Mutating a helical minibinder against NusB

The target is the transcription antitermination protein NusB from Fodinicurvataceae.

Target sequence: MAEPAKHKDRKPRPGGGKRRAARLAAVQALYQIEIAGIDPDAVVLEFLQHRVNEEIDGHALGELDQALFAELVREVHARRGELDDMLSAVVDEAWSVERLDTLLRVLLRAGLYELAYKFEVPARAAIAEYVGIAHDFFFGKEPAMANGMLDRLARSLREEEFAE

Starting design: MLEEEKKEYVKKYKEAVEKLFKTEDKEEKKEIFKEIVAYFFLLIEIIEEEEFVDEKEAKKARQKLTELLKSLEKLIN

Predicted structure:
């Protein structure tokens, strides 16, 4: 839980913490699936069961948008081939998607999924959320790379939002 | 309170890493690594959300955790 007192940015938004927690948890789960080859449904069930069982210390775990979490893990994993193909179209010529850091790759898949399939989420908001997560874990070019890749894809996928 | 929570998860993280090095069975290694990832994510979030933490030291700590995870990832591939 806990709204980040030291993230030095924005006013808290209603439900924003729940969605951020769901996105972060989904990136964690997708990474576990990618590295360990675990069944997505099993990971989702286990994750949600542990969240419930940890409720006594739950103020630190906070609320989590369970529907968003489950959707992200299941759908992003199922569509990973399609998502990787799209990422390949915008990755720097000197790179390939399979050469990306594994954690960065699953993060990008999740961000791209939201851009491609969750039109109720404004593109710039989705990008900001996933780039924010990237800043938690990466300390080089990775957050800027994620921002550039997702922005390029969003401009193709969401032309109306960028027509200004 | 947050400091005690961090100490507990650091201890659990270290124990899981030690267990990973002692384990030969591939399926068990994958399960242990899944736990390591869970503790890694929790520690990153705890460090990021700490109030009054020296930002430079917090960044170094997160960076070291991320680099260690990458090294451990190679052990199960």
């Amino acid at each position: 839980m806990a709204e980040p007192a030291k993230h030095k940015d924005r006013k808290p938004r209603p439900g924003g913490g729940k969605r951020r927690a769901a996105r972060l948890a989904a990136v964690q789960a997708l990474y576990q699936i990618e590295i360990a080859g675990i069944d997505p449904d099993a990971v989702v069930l286990e994750f949600l069961q542990h969240r419930v069982n940890e409720e006594i210390d739950g103020h630190a775990l906070g609320e989590l948008d369970q529907a968003l979490f489950a959707e992200l893990v299941r759908e992003v994993h199922a569509r990973r081939g399609e998502l990787d193909d799209m990422l390949s179209a915008v990755v720097d010529e000197a790179w390939s998607v399979e050469r990306l850091d594994t954690l960065l790759r699953v993060l990008l898949r999740a961000g791209l999924y939201e851009l491609a399939y969750k039109f109720e989420v404004p593109a710039r908001a989705a990008i900001a959320e996933y780039v924010g997560i990237a800043h938690d874990f990466f300390f080089g070019k990775e957050p800027a790379m994620a921002n550039g890749m997702l922005d390029r894809l969003a401009r193709s996928l969401r032309e109306e939002e960028f027509a200004e | 309170m947050l400091e005690e929570e961090k100490k507990e998860y650091v201890k659990k993280y270290k124990e899981a890493v030690e267990k990973l090095f002692k384990t030969e069975d591939k399926e068990e290694k994958k399960e242990i690594f899944k736990e390591i990832v869970a503790y890694f994510f929790l520690l990153i979030e705890i460090i990021e959300e700490e109030e009054f933490v020296d930002e430079k030291e917090a960044k170094k700590a997160r960076q070291k955790l991320t680099e260690l995870l990458k090294s451990l990832e190679k052990l199960i591939n």

The 77-residue binder meets NusB with its second and third helices. The second lies across target Leu24, Gln28, Tyr31, Gln32 and Phe137. The third reaches from target His135 through Phe139 over to Tyr31, Ile35 and Thr102. All structures here are modelled, and every statement about binding is a prediction drawn from them, with nothing measured. Each variant is compared with the parent, the best design up to that point.

1. Glu48Asp, Glu49Thr and Glu50Pro alter an acidic stretch of the binder where only Glu48 has a steady contact, against the like-charged target Asp136. The variant comes out behind in the prediction. Asp48 keeps the charge conflict, while binder Phe41 loses target Leu103 and binder Arg62 loses its hydrogen bond to target His135. Proline may disturb the end of the helix.

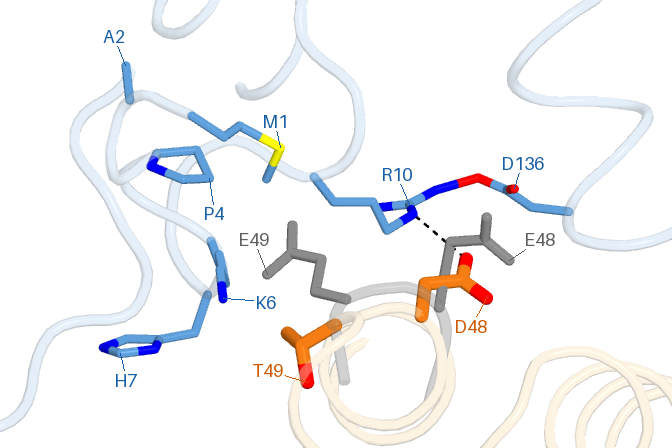
Glu48Asp and Glu49Thr with target Lys6, Arg10 and Asp136, showing old side chains in gray, new ones in orange and target residues in blue. The close-ups each come from a single predicted structure, whose polar contacts are dashed; only those that persist from model to model count as bonds in the text.

2. Glu45Arg, Glu48Asp and Glu73Arg come next. Binder Glu45 forms a salt bridge with target Arg20, Glu48 sits against target Asp136, and Glu73 hydrogen-bonds to target Tyr31 and Thr102. The set is predicted to impair binding severely, leaving no reliable pose. Both charge reversals are suspect: one could repel target Arg20, and the other removes a hydrogen-bond acceptor.

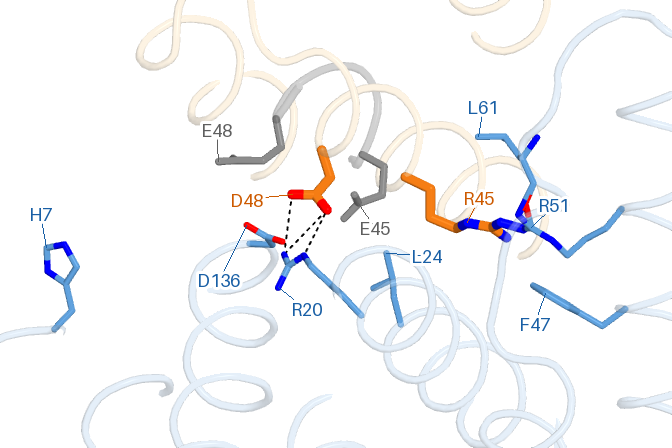
Glu45Arg and Glu48Asp with target Arg20, Leu24 and Asp136.

3. Val10Leu, Lys34Leu and Ala38Asp are combined. Binder Val10 has no steady target contact, Lys34 rests on target Gln32 and Ile38 and pairs with Glu46, and Ala38 grazes target Gln28 and Gln32. The variant is expected to be a stronger binder and becomes the parent. In a shifted pose, Leu34 gives up the salt bridge but adds target Ala36 to its packing, and Asp38 hydrogen-bonds to both glutamines. Either change could help, since leucine suits the nonpolar patch and a carboxylate suits the amides.

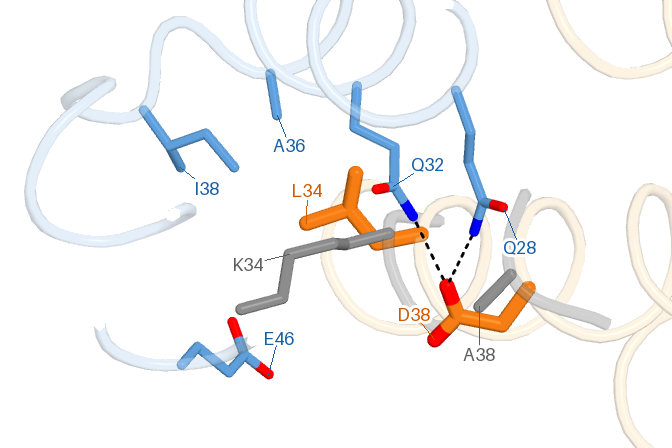
Lys34Leu and Ala38Asp with target Gln28, Gln32, Ala36, Ile38 and Glu46.

4. Phe41Val, Thr66Met and Leu69Ile change the middle of the interface. Binder Phe41 contacts target Leu24, Gln28 and Phe137, Thr66 hydrogen-bonds to the backbone of that Phe137, and Leu69 leans on target Tyr31. The combination is predicted to be highly damaging, and the model settles on no clear arrangement. Valine may be too small to replace the ring, though its effect is not isolated.

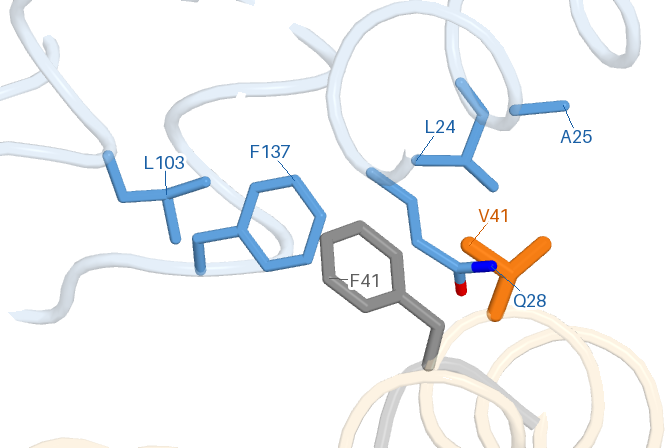
Phe41Val with target Leu24, Gln28 and Phe137.

5. Arg62Phe, Thr66Leu and Ile76Met all lie in the third helix. Binder Arg62 and Thr66 hydrogen-bond to the target backbone from His135 to Phe137, and Ile76 touches target Ile35. The variant falls far behind in the prediction. Phe62 only brushes target Asp136, Leu66 meets target Phe138, and Met76 keeps its partner. The pose moves, and binder Leu34 and Asp38 lose their hydrogen bonds to target Gln32. Stripping both polar anchors plausibly lets the binder slide.

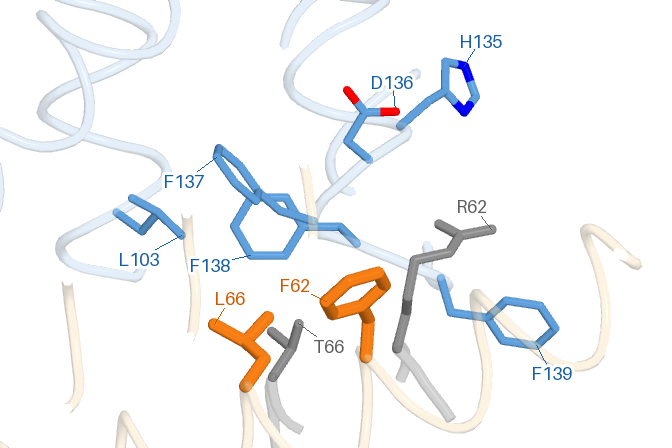
Arg62Phe and Thr66Leu with target His135 through Phe139.

6. Val37Ile, Phe41Met and Thr66Tyr replace the binder residue lying on target Tyr31 and Gln32, along with two that touch target Phe137. The set is predicted to destabilize the complex greatly, and no trustworthy pose emerges. Methionine lacks the flat ring of phenylalanine, and tyrosine may crowd the space threonine occupied.

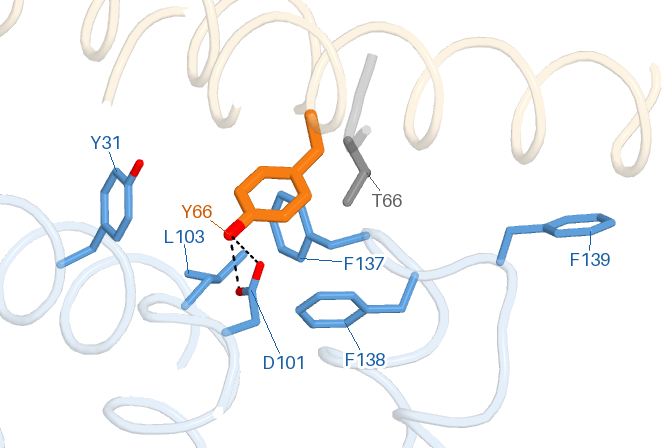
Thr66Tyr with target Leu103, Phe137, Phe138 and Phe139.

7. Met1Gly, Phe33Met and Glu48Asn are tried together. Binder Met1 has no lasting target contact, Phe33 covers target Tyr31 and Ile35, and Glu48 still faces target Asp136. The variant is predicted to improve binding and is carried forward as the parent. Met33 retains only target Ile35, Asn48 hydrogen-bonds to target Asp136, and binder Glu73 gains packing against target Thr102. Relief of charge repulsion is an appealing explanation, but the three mutations cannot be separated.

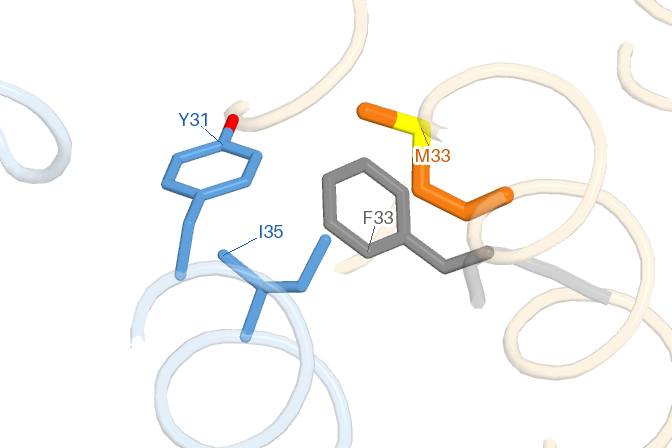
Phe33Met with target Tyr31 and Ile35.

8. Asp38Glu, Glu49Ile and Glu73Lys act on three binder acids. Asp38 bonds to target Gln28 and Gln32, Glu49 has no steady partner, and Glu73 bonds to target Tyr31 and Thr102. A much weaker binder is expected, with no dependable pose. Glutamate may overreach the glutamines, and lysine cannot accept hydrogen bonds from the two hydroxyls.

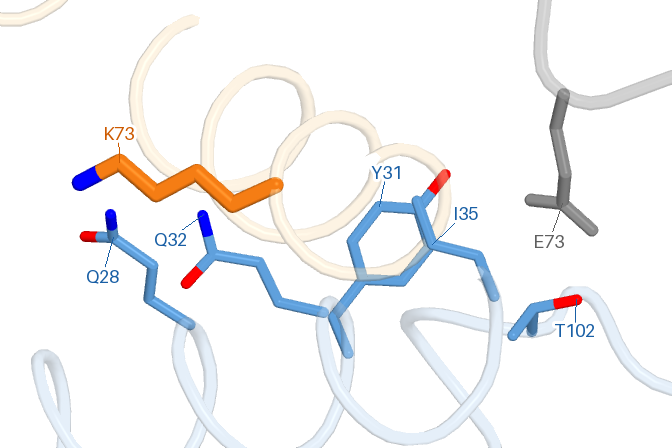
Glu73Lys, laid onto the parent's pose, with target Tyr31, Ile35 and Thr102.

9. Gln63Lys, Thr66Met and Lys70Arg follow. Binder Gln63 touches target Phe139, Thr66 bonds to target Phe137 and packs against it and Phe138, and Lys70 just reaches target Asp101. The set is predicted to be tolerated, without a gain, so the parent stays. The pose shifts, Lys63 keeps its contact, and Arg70 forms a salt bridge with target Asp101. Met66 drops the hydrogen bond but reaches target Leu103. The new contacts may offset the lost bond, which makes Thr66Met a less likely sole cause in variant 4.

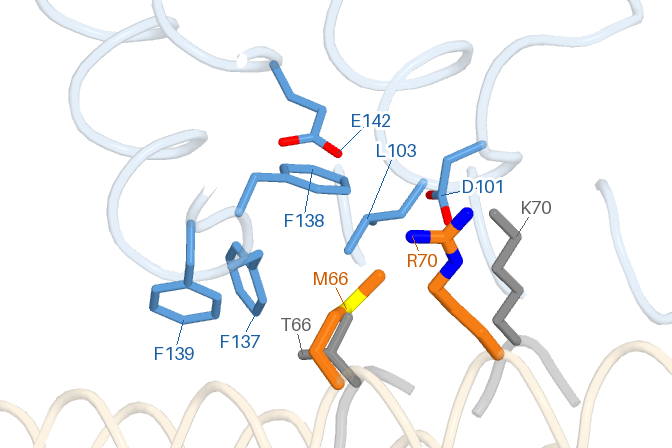
Thr66Met and Lys70Arg with target Asp101, Leu103, Phe137 and Phe138.

10. Phe41Trp, Arg62Gln and Ile76Pro alter the binder's contacts with target Leu24, Gln28 and Phe137, with the His135 and Asp136 backbone, and with Ile35, respectively. Binding is predicted to be badly impaired, and the binder's placement is uncertain. Tryptophan may be too bulky, glutamine too short, or proline too disruptive to the helix.

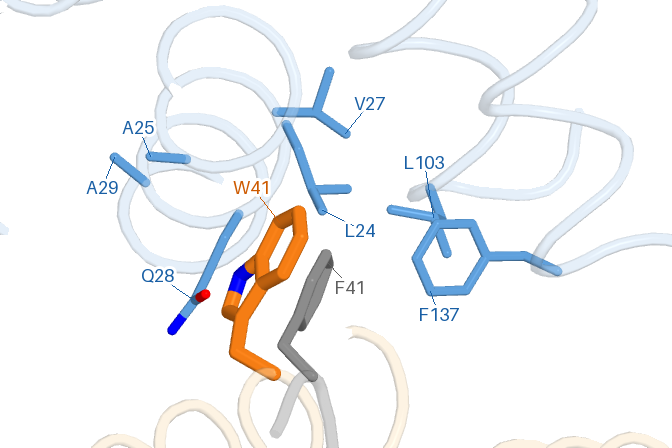
Phe41Trp, laid onto the parent's pose, with target Leu24, Gln28 and Phe137.

11. Glu49Ala, Thr66Phe and Leu69Phe replace one binder residue without a steady partner, one on target Phe137 and Phe138, and one on target Tyr31. The variant comes out behind in the prediction. Phe66 spans target Phe137 through Phe139 without the hydrogen bond, and Phe69 stays on target Tyr31. The pose shifts, however, parting binder Met33 and Glu73 from target Ile35. The added bulk may wedge the surfaces apart.

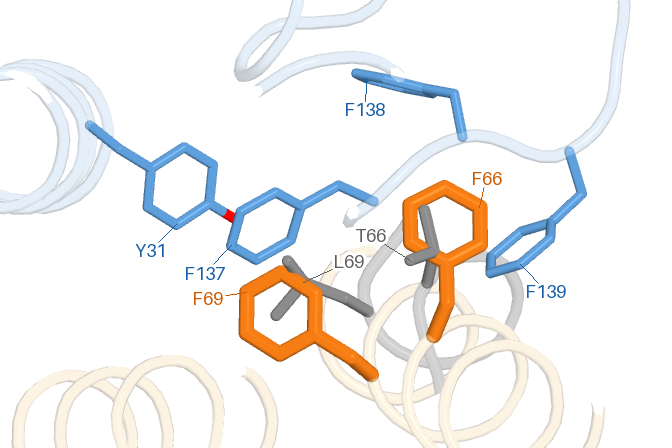
Thr66Phe and Leu69Phe with target Tyr31, Phe137, Phe138 and Phe139.

12. Leu34Glu, Leu69Phe and Glu73Arg are combined. Binder Leu34 lies on target Gln32, Ala36 and Ile38, Leu69 on target Tyr31, and Glu73 bridges target Tyr31 and Thr102. The set is predicted to be very damaging and yields no credible pose. This echoes the other variants with a positive charge at binder position 73, though an acid on the nonpolar patch could also be costly.

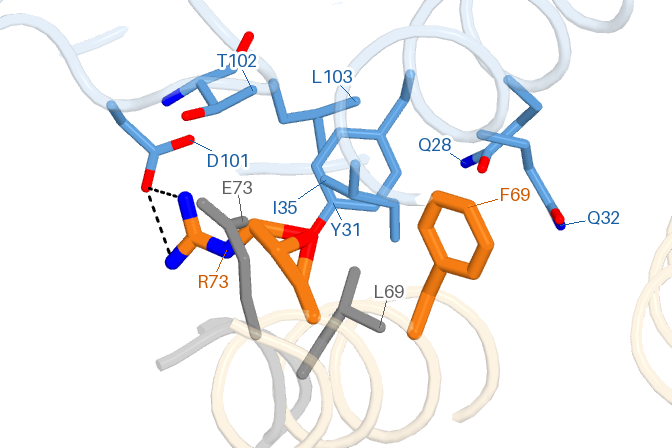
Glu73Arg and Leu69Phe with target Tyr31, Ile35 and Thr102.

13. Lys30Trp, Glu51Thr and Leu69Met change binder residues that touch target Ala36, graze target Lys6 and Lys8, and rest on target Tyr31, respectively. The variant is predicted to destabilize the complex sharply. Trp30 moves to target Ile38 and Ala42, Thr51 finds no steady partner, and Met69 adds target Leu103, Phe137 and a backbone hydrogen bond with Tyr31. In the displaced pose, binder Leu34, Arg62 and Glu73 each lose a contact, which may outweigh the additions.

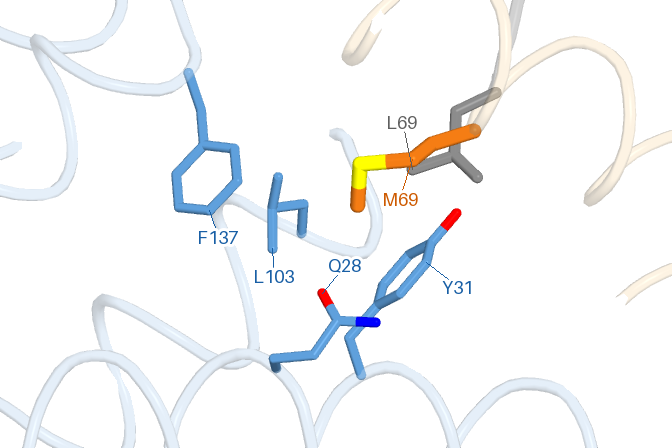
Leu69Met with target Tyr31, Leu103 and Phe137.

14. Glu49Ala and Glu55Pro, at binder positions without steady target contacts, accompany Leu69Phe over target Tyr31. The variant is expected to be a weaker binder. Ala49 skims target His59 and Ala60, Pro55 has no partner, and Phe69 keeps its contact. As the pose shifts, binder Arg62 loses both backbone hydrogen bonds and Met33 leaves target Ile35. The resemblance to variant 11 points toward Leu69Phe, although both also carry Glu49Ala.

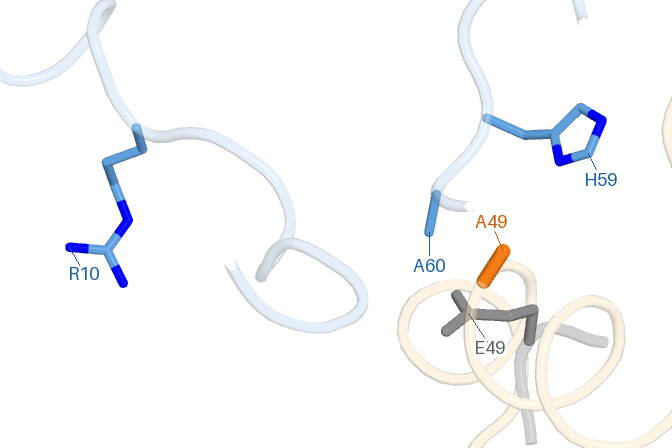
Glu49Ala with target Arg10, His59 and Ala60.

15. Val37Ile, Asn48Leu and Lys59Leu involve the binder's contacts with target Tyr31 and Gln32, with Asp136, and with Phe139, respectively. The prediction comes out about level, and the parent is kept. Ile37 adds target Ile35, Leu48 packs against target Asp136, and Leu59 stays on target Phe139, while binder Thr66, Glu73 and Ile76 lose some packing. Being uncharged may matter more at binder position 48 than making a hydrogen bond.

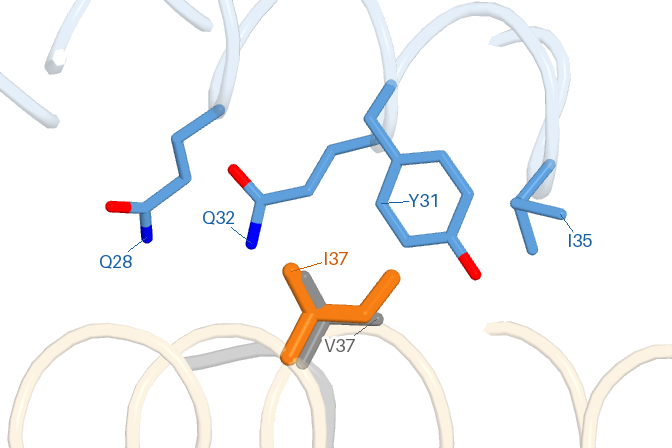
Val37Ile with target Tyr31, Gln32 and Ile35.

16. Glu51Leu, Gln63Met and Ile76Leu lie around the rim. Binder Glu51 brushes target Lys6 and Lys8, Gln63 touches target Phe139, and Ile76 touches target Ile35. These mutations are predicted to be tolerated but bring no advantage, so the parent remains. Leu51 has no steady contact, and the other two keep their partners, suggesting that these sites allow some variation in shape.

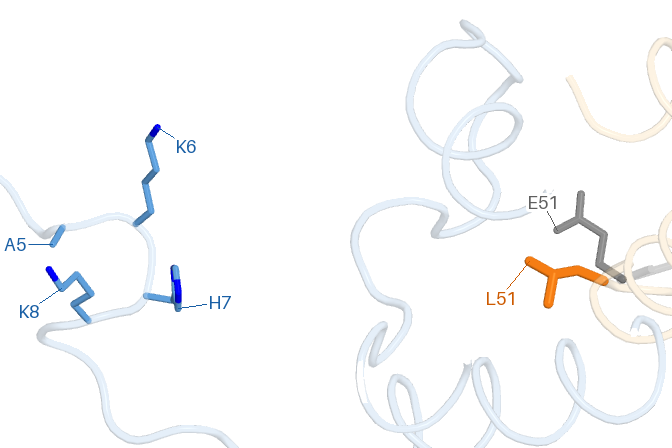
Glu51Leu with target Lys6 and Lys8.

17. Asp38Gly, Phe41Glu and Glu50Asp replace the binder's link to target Gln28 and Gln32, its ring against target Leu24 and Phe137, and a loop residue with no steady partner. The variant comes out far behind in the prediction, without a convincing pose. Glycine cannot make the side-chain hydrogen bonds, and glutamate probably puts a charge in a largely nonpolar site.

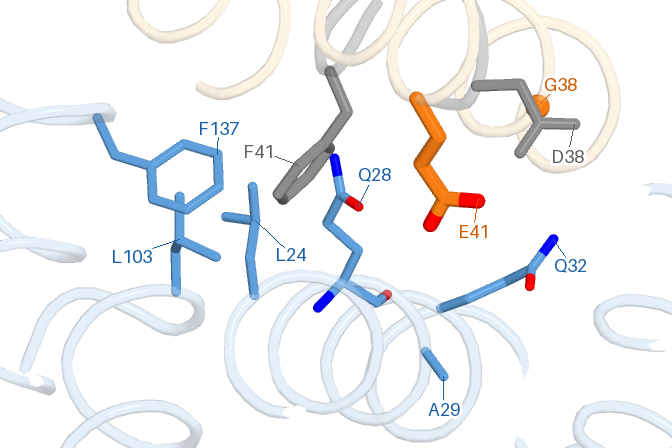
Phe41Glu and Asp38Gly with target Leu24, Gln28, Gln32 and Phe137.

The best design overall is variant 7, which carries Met1Gly, Val10Leu, Phe33Met, Lys34Leu, Ala38Asp and Glu48Asn. It is expected to be a much stronger binder than the starting design, and its interface is modelled with confidence.

Final design: GLEEEKKEYLKKYKEAVEKLFKTEDKEEKKEIMLEIVDYFFLLIEIINEEEFVDEKEAKKARQKLTELLKSLEKLIN

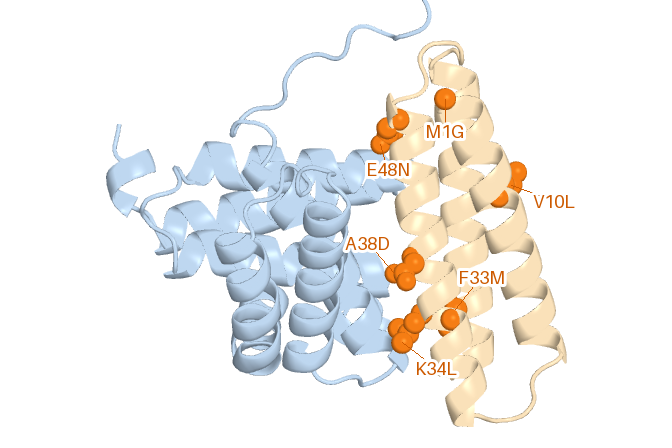
The final complex, with the target in pale blue, the binder in pale orange and side chains that differ from the start as orange spheres.

The predictions favor a nonpolar core held in place by a few polar anchors, though each lesson rests on mutations made in groups. The core has binder Phe41 against target Leu24 and Phe137, Leu34 on target Ala36 and Ile38, and moderately sized aliphatic residues at binder positions 37 and 69 against target Tyr31. The favored anchors are binder Asp38 for target Gln28 and Gln32, Arg62 for the target backbone at His135 and Asp136, and Glu73 for target Tyr31 and Thr102. An uncharged residue is preferred at binder position 48, beside target Asp136. Binder position 66 accommodates threonine or methionine, and positions 59, 63 and 76 allow some substitution.

The predictions argue against replacing binder Phe41 or Arg62, putting a positive charge at 73, or placing aromatic rings at 66 or 69. They also give little reward for extra packing that pulls the anchors off their partners.